Minibinder mutations against a Barrientosiimonas GNAT family acetyltransferase

Target sequence, possibly one domain of the protein: MSDVTPTPDAAVRTARVTDAPDMGVLQAQAWHHDYSGTLPQDVLAELSPDLFTATWQASLQDPPSTVHRALVATEADRVVGLAAIGPTDEPGVGELLVLTVDPSARRRGHGSRLLNAAVDTLRANDFREIRAWVPATDEQTRTFLQAAGVAPDGAFRDRELGSSPDLLREVRLVAGIVDE

Starting binder sequence: SEERKQRVKRQIVENIIGDFPSRRIRIVPEGEEGIEEVEIDVLEVFEEKLEEMEEEGYDPDSLKVKIVRAILKILR

Computed backbone of the complex, before any changes:
Amino acid sequence: MSDVTPTPDAAVRTARVTDAPDMGVLQAQAWHHDYSGTLPQDVLAELSPDLFTATWQASLQDPPSTVHRALVATEADRVVGLAAIGPTDEPGVGELLVLTVDPSARRRGHGSRLLNAAVDTLRANDFREIRAWVPATDEQTRTFLQAAGVAPDGAFRDRELGSSPDLLREVRLVAGIVDE
Amino acid sequence: SEERKQRVKRQIVENIIGDFPSRRIRIVPEGEEGIEEVEIDVLEVFEEKLEEMEEEGYDPDSLKVKIVRAILKILR
């Protein structure tokens, strides 16, 4: 944990369309690793590398807006993390849509580098605030974001998953990103 | 509140990246007076999106149509 050596050749950059297959595999692996006890099995079964690859390819080829941006974290050119940002319905407020690090590459600073790059990108586009929805039961992600200054604001949402009436609660975390 | 509901629906479609599918979402804003809950039937959102794409003449084999159909398969 605290004694993890920084990885040589670690970097964060804007994702390219050619990254989509690596991003799709990474996201599927991370979600199956992280949510196998949370999401219903019928939902997990449909969250395939092919589905994620298709969504990344479409978004990278034709982003919904000029503000949407995807980022990858790399180790020696291997994609080990990803993030994406986009606008919200409130002017000046952006959203961290996803932040995922390969389980085998965690605790090497990739999450922090991705978050910092996401904040920098929103700030460069004149956003004053970043928001994220996080499952209430995902203590690791909530703790990580809170340590970085992204804290609950009291908003939540409940999601019905698949064909099940079971609910997944997510809490909203927010931070101001304007330098004074 | 109907204007806010439409904005949230649009966001769901535009921001599908990295999200897992859910059938229905109920959003409760931070607890200040005058703040309204929003409830979205996500299945209806993507059914309407697919119908809209078909009316606009999207190629049924296009990547965008395939993604919407895959989402609907998960939600149904």
């Amino acid at each position: 944990m605290s004694d993890v050596t920084p990885t040589p050749d670690a970097a964060v950059r804007t994702a390219r369309v050619t990254d989509a297959p690596d991003m799709g595999v990474l996201q599927a692996q991370a979600w199956h690793h992280d949510y196998s006890g949370t999401l219903p099995q019928d939902v997990l079964a449909e969250l395939s590398p092919d589905l994620f690859t298709a969504t990344w390819q479409a978004s990278l080829q034709d982003p919904p807006s000029t503000v949407h941006r995807a980022l990858v974290a790399t180790e020696a050119d291997r994609v080990v993390g990803l993030a994406a940002i986009g606008p919200t319905d409130e002017p000046g407020v952006g959203e961290l849509l996803v932040l995922t690090v390969d389980p085998s590459a965690r605790r090497r600073g990739h999450g922090s580098r991705l978050l910092n790059a996401a904040v920098d990108t929103l700030r460069a586009n004149d956003f004053r605030e970043i928001r994220a929805w996080v499952p209430a039961t995902d203590e690791q992600t909530r703790t990580f974001l809170q340590a970085a200054g992204v804290a609950p604001d009291g908003a939540f949402r409940d999601r019905e998953l698949g064909s099940s009436p079971d609910l997944l609660r997510e809490v909203r975390l927010v931070a101001g990103i304007v330098d004074e | 509140s109907e204007e806010r509901k439409q904005r949230v629906k649009r966001q769901i479609v535009e921001n599908i990246i990295g999200d897992f599918p859910s059938r229905r979402i109920r959003i409760v804003p931070e607890g200040e007076e005058g703040i309204e809950e929003v409830e979205i039937d996500v299945l209806e959102v993507f059914e309407e999106k697919l119908e809209e794409m078909e009316e606009e003449g999207y190629d049924p084999d296009s990547l965008k149509v395939k993604i919407v159909r895959a989402i609907l398969k998960i939600l149904r």

The site on this acetyltransferase had three main parts. A target strand from Phe156 to Glu160 paired with the first strand of the 76-residue binder. A region including target Trp31, Trp56, His68 and Leu97 received the loop before that strand. On the flanks, the binder's first helix met target Pro64, Thr88 and Asp89, while its third helix lay against residues from Glu46 to Asp62. All structures and binding effects described here were computed, and none was measured.

V28A, in the binder's strand, was predicted to make binding far weaker than in the starting design, the first baseline. Val28 had made a backbone hydrogen bond with target Phe156 and rested against it. The variant could not be placed reliably. Since alanine can make the same backbone bond, the missing hydrophobic bulk was the likely cause.

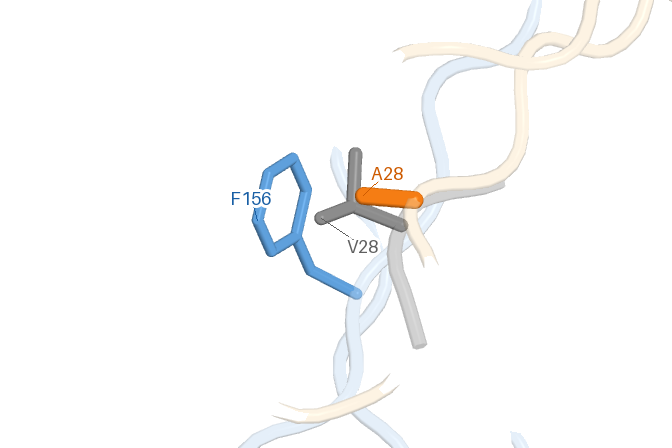
V28A is shown beside target Phe156, with the old side chain in gray, the new one in orange and the target in blue. Each close-up shows one of several predicted models, with close polar atoms joined by dashes; some don't hold up in repeat predictions, and the text doesn't count them.

With the loop mutation G18Q, the complex was expected to form more readily. Gly18 had only grazed the target, whereas glutamine lay against target Leu97 and its backbone hydrogen-bonded to target Arg159. Filling this space apparently outweighed the loss of a salt bridge between binder Arg7 and target Asp89. This variant became the baseline.

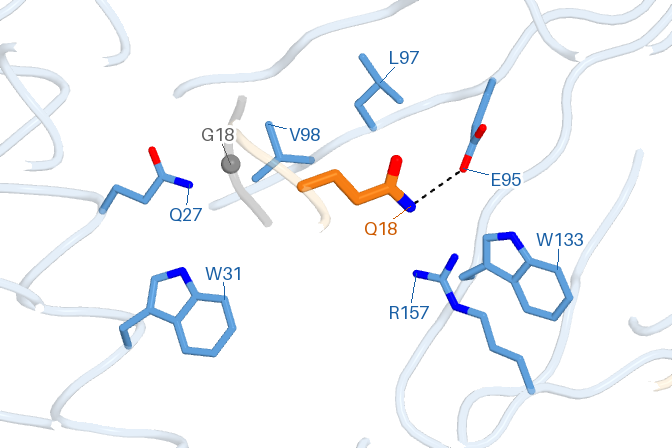
G18Q is shown among target Gln27, Trp31, Glu95, Leu97 and Val98.

F20A+E30F+K73L+I74Y was predicted to be detrimental to binding. In the binder's loop, Ala20 gave up phenylalanine's packing with target Leu51 and Phe52, and in the third helix Leu73 lost the salt bridge to target Glu46. Tyr74 added contact with target Leu51, and Phe30 removed a negative charge near target Asp153. The losses plausibly outweighed these gains, but no single mutation could be blamed.

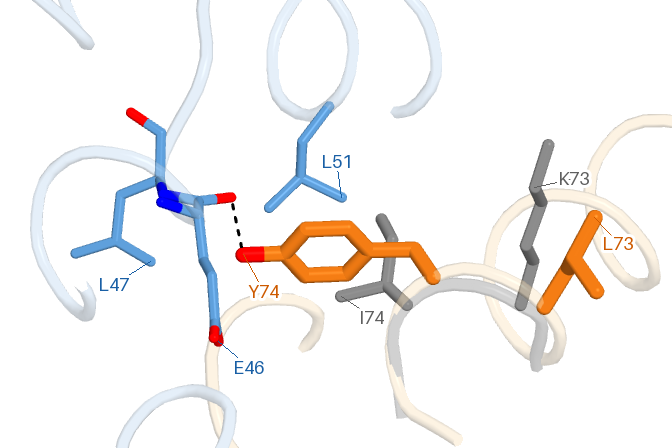
I74Y and K73L are shown near target Glu46, Leu47 and Leu51, with the old binder laid onto the new pose.

The strand mutation R26K gave weaker predicted binding. Lysine kept the backbone hydrogen bond to target Asp158 but lost arginine's salt bridge to it. Although an unfavorable approach to target Arg169 also disappeared, positive charge alone seemed insufficient, perhaps because the bridge needed arginine's longer reach and broad guanidinium group.

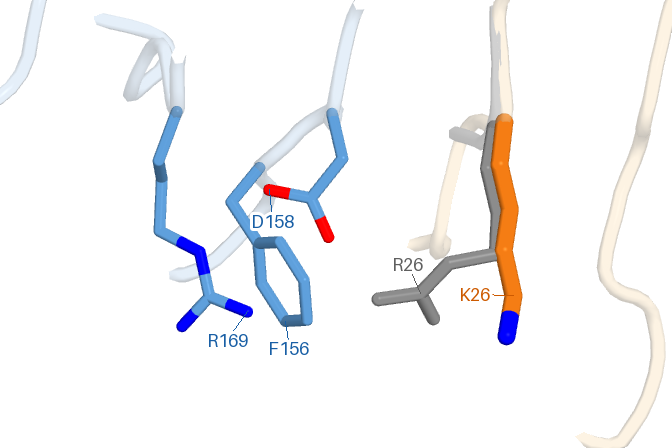
R26K is shown with target Phe156, Asp158 and Arg169.

With R26D, the complex was expected to form far less readily, and no dependable binding arrangement emerged. Aspartate would put a negative charge beside target Asp158, where arginine had supplied a partner. Turning attraction into repulsion could explain the large penalty, as could aspartate's poor fit to strands.

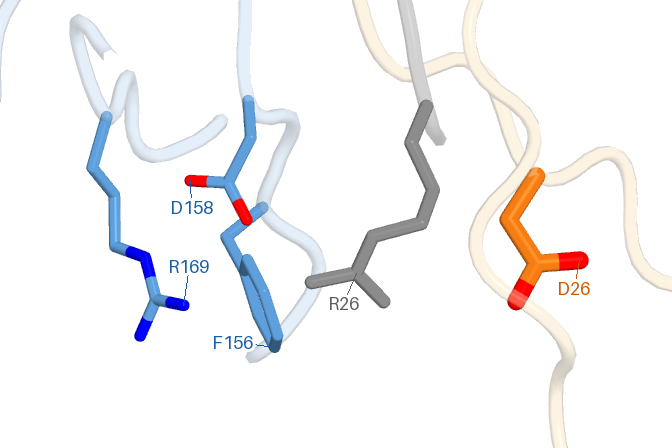
R26D is laid onto the earlier design's pose beside target Phe156, Asp158 and Arg169.

Q18F+R24E was computed to be detrimental to binding. Phe18 reached target Trp56, His68, Ala84 and Val98 as well as Leu97, but lost the backbone hydrogen bond to Arg159. In the binder's strand, Glu24 kept its backbone pairing with target Glu160 while replacing a salt bridge with adjacent negative charges. Either polar loss might have outweighed the broader packing.

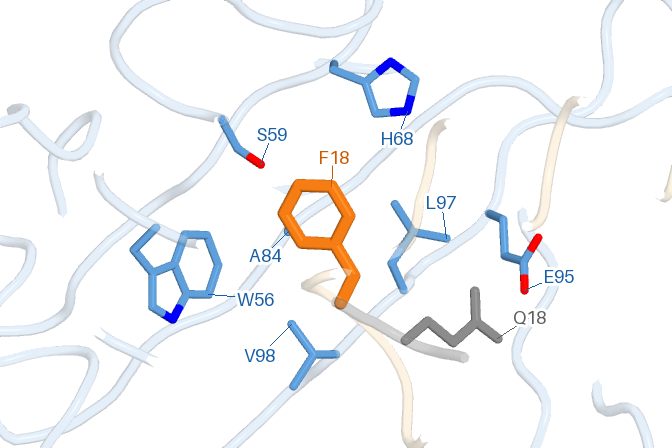
Q18F is shown among target Trp56, His68, Ala84, Leu97 and Val98.

The variant E14Q+R24P+L63F+I67V was predicted to bind far less strongly, and its position on the target was uncertain. In the baseline, Glu14 had touched target Pro64, while Leu63 and Ile67 lay against the target helix around Ala54. Proline at 24 was a reasonable suspect, since it lacks both the backbone NH used in strand pairing and the charge that attracted target Glu160, but its effect was not isolated.

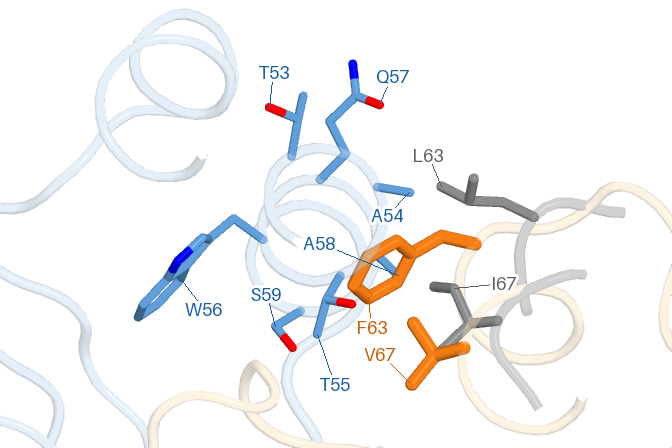
L63F and I67V are laid onto the earlier design's pose along target Thr53 to Ser59.

With L75Y, near the end of the third helix, the modelled complex formed less readily. Leucine had made only glancing contact with target Gly162 and Ser163, and tyrosine settled against Gly162. The contacts did not explain the decline.

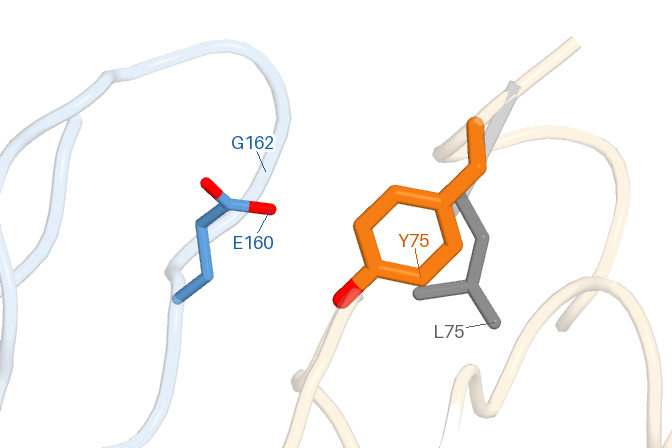
L75Y is shown near target Glu160 and Gly162.

N15I+I74V was predicted to be severely detrimental to binding, leaving no trustworthy model of the complex. In the binder's loop, Asn15 had hydrogen-bonded to target His68 and touched Leu97, while Ile74 in the third helix had leaned on target Glu46. An isoleucine side chain cannot make that hydrogen bond, and valine has less reach, so either mutation could have contributed.

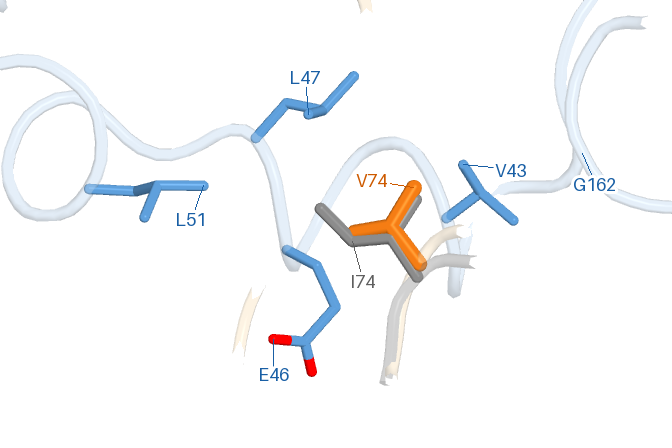
I74V is shown with target Val43, Glu46, Leu47 and Leu51.

The loop variant D19N+P21A was predicted to bind more strongly and became the baseline. Asn19 lost aspartate's salt bridge to target Arg157 and had no consistent partner. Ala21 kept proline's contact with target Trp31 and its backbone hydrogen bond to Gly162. Elsewhere, binder Ile74 gained contact with target Leu47, while binder Ile17 lost it with Thr55. These shifts offered no clear reason for the gain.

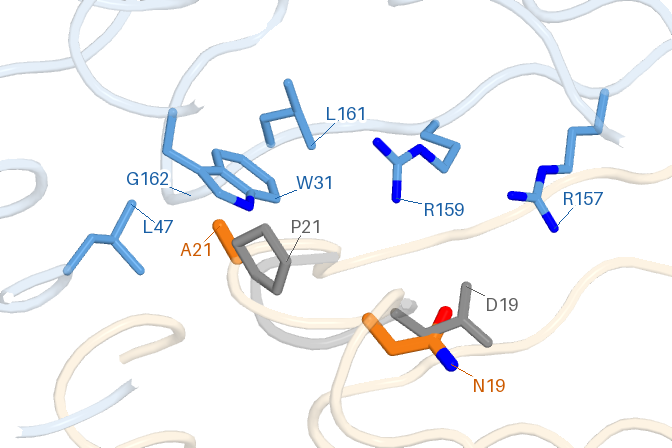
P21A and D19N are shown with target Trp31, Leu47, Arg157, Arg159 and Gly162.

With F20M, the complex was expected to form more readily, and the mutation was carried forward. Methionine touched the same target residues as phenylalanine: Leu47, Leu51, Phe52 and Thr55. Its flexibility may have let the loop settle better, since binder Ile17 gained contact with target Gln27 and Thr55, and binder Asn19 gained a hydrogen bond to target Arg159.

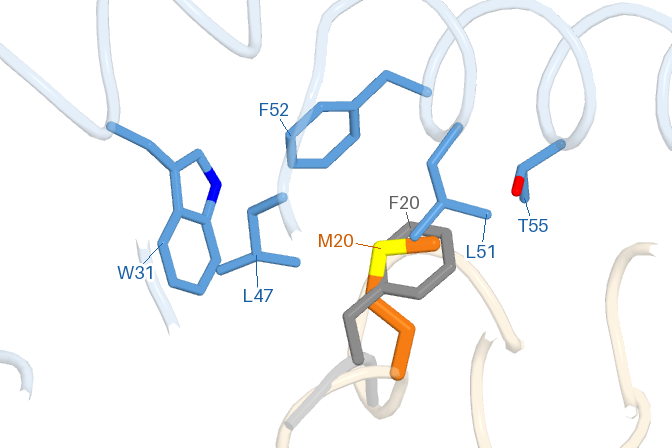
F20M is shown among target Trp31, Leu47, Leu51, Phe52 and Thr55.

M20I+A21P was predicted to be roughly neutral for binding and was not kept. Ile20 held on to target Leu51 and Phe52 but no longer reached Leu47 or Thr55. Pro21 added target Trp31 and Leu161 to alanine's contact with Leu47, preserving the backbone bond to Gly162. Reduced packing at one loop position may have been offset at the next.

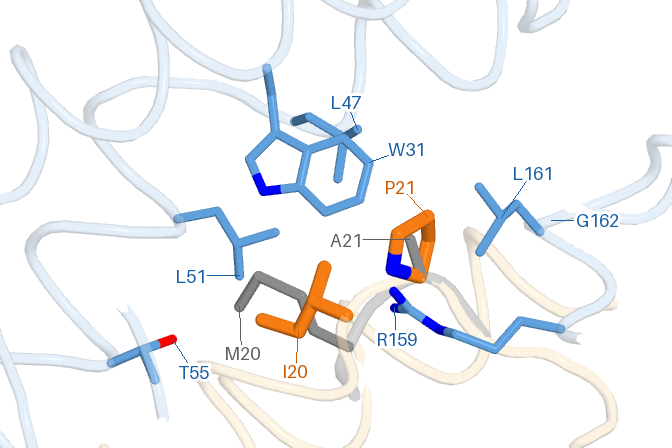
A21P and M20I are shown with target Trp31, Leu47, Leu51, Thr55 and Leu161.

I17N+P29M+K64L+I67W gave far weaker predicted binding. In the loop, Ile17 had nestled against target Gln27, Phe52, Thr55 and Trp56, whereas asparagine only touched Trp56 and hydrogen-bonded to Thr55. In the third helix, Leu64 lost the salt bridge to target Asp62, and Trp67 traded contact with Ala54 for Ala58. Binder position 29 remained peripheral. A polar residue in an aromatic patch and a lost charge pair were both plausible causes.

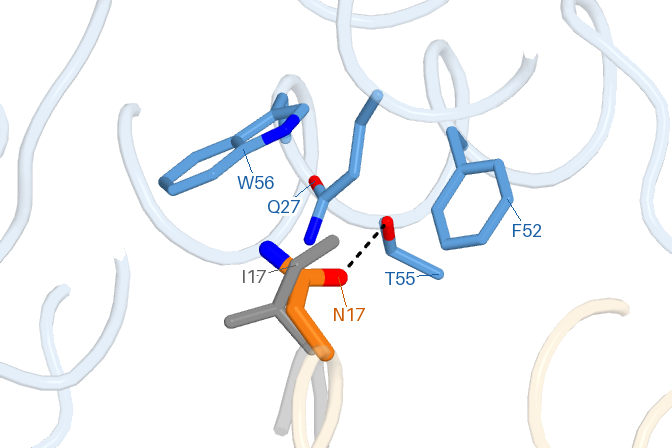
I17N is shown among target Gln27, Phe52, Thr55 and Trp56.

With Q11L+Q18G+A21P+E32P, the complex was expected to form about as readily, so the baseline stood. Gly18 gave up glutamine's hydrogen bonds to target Glu95, Leu97 and Arg159. Meanwhile, Leu11 and Pro21 broadened their packing, and Pro32 removed a negative charge near target Asp153. Given the earlier benefit of G18Q, these changes may have masked the cost of reversing it.

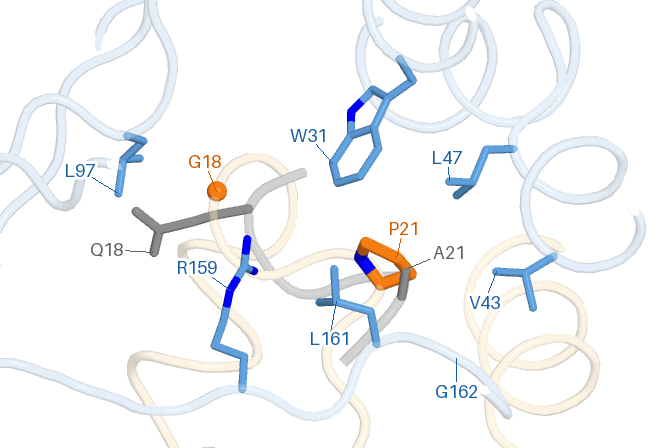
A21P and Q18G are shown with target Trp31, Leu47, Leu97, Arg159 and Leu161.

Q11L alone, in the first helix, was computed to be about neutral for binding and was not adopted. Glutamine had touched target Thr88, and leucine also reached Pro87 and Asp89. Binder Arg7 lost its salt bridge to Asp89, and binder Asn19 its bond to target Arg159, possibly cancelling the gain in packing.

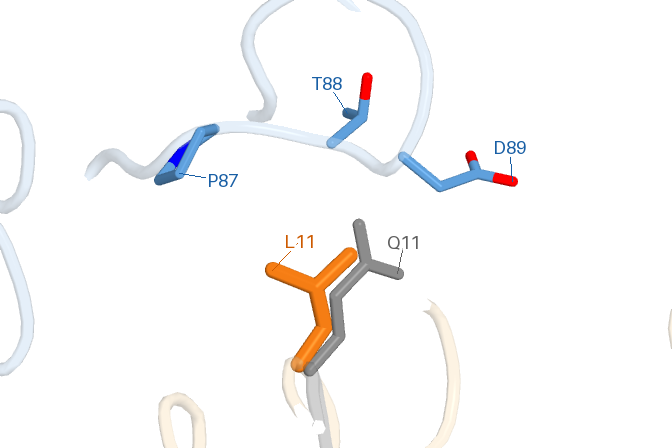
Q11L is shown beside target Pro87, Thr88 and Asp89.

The R4Y variant, also altered in the first helix, was predicted to bind about as strongly as the baseline, which was retained. Tyrosine lay against target Asp89 where arginine had formed a salt bridge, suggesting that this charge pair was replaceable.

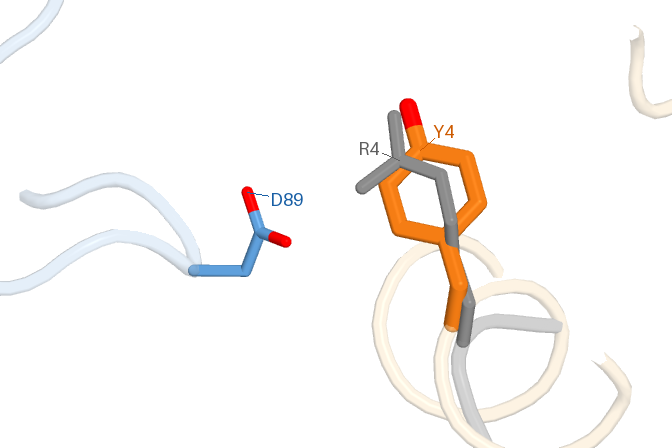
R4Y is shown beside target Asp89.

With Q11L+M20I+G31R+E55R, the complex was expected to form more readily, and all four mutations were kept. Leu11 added contact with target Asp89, while binder Arg7 lost its bridge there, and Ile20 narrowed its packing to target Leu51 and Phe52. Neither Arg31, in a loop, nor Arg55, in the second helix, consistently touched the target. Q11L had been neutral alone, as had M20I alongside A21P, so the arginines may have helped through long-range attraction to the acidic target or effects on the binder's fold. The contacts did not settle this.

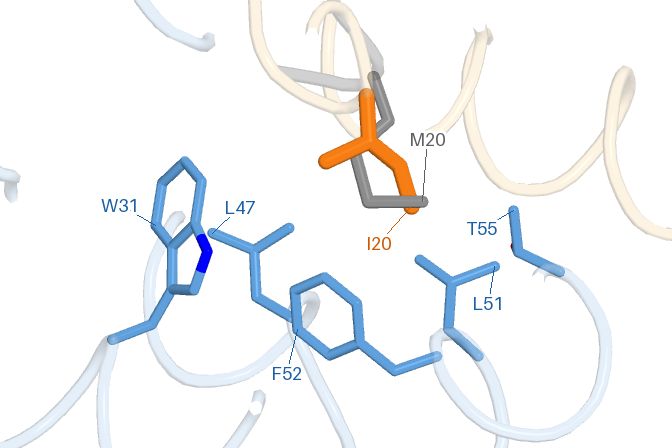
M20I is shown among target Trp31, Leu47, Leu51, Phe52 and Thr55.

That variant was the best overall, with far better predicted binding than the starting design and a confidently modelled interface. It carried Q11L+G18Q+D19N+F20I+P21A+G31R+E55R.

Final binder sequence: SEERKQRVKRLIVENIIQNIASRRIRIVPEREEGIEEVEIDVLEVFEEKLEEMEREGYDPDSLKVKIVRAILKILR

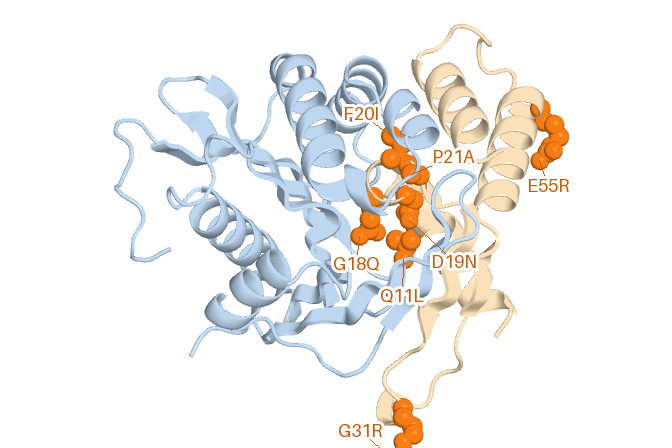
The whole final complex is shown with the target in pale blue, the binder in pale orange and the side chains that differ from the start as orange spheres.

Taken together, the predictions favored a binder strand paired with target Phe156 to Glu160 and carrying complementary side chains: valine at 28 against Phe156, arginine at 26 for Asp158 and, on less direct evidence, arginine at 24 for Glu160. In the binder's loop, they favored glutamine at 18, which combined packing with hydrogen bonds near target Glu95, Leu97 and Arg159, and a sizeable hydrophobic residue such as methionine or isoleucine at 20 against target Leu51 and Phe52. Asn19 and Ala21 helped as a pair.

Combined variants also suggested keeping a hydrogen-bonding side chain at binder position 15, a hydrophobic one at 17, aliphatic residues at 63, 67 and 74, and lysines at 64 and 73 facing target Asp62 and Glu46. Binder positions 4 and 11 tolerated the changes tried. The predictions argued against shrinking Val28, replacing Arg26 even with lysine, or placing tyrosine at 75, and variants with an acid or proline at 24 fared poorly too. Extra bulk did not rescue predicted binding in variants that also gave up salt bridges along the strand or third helix.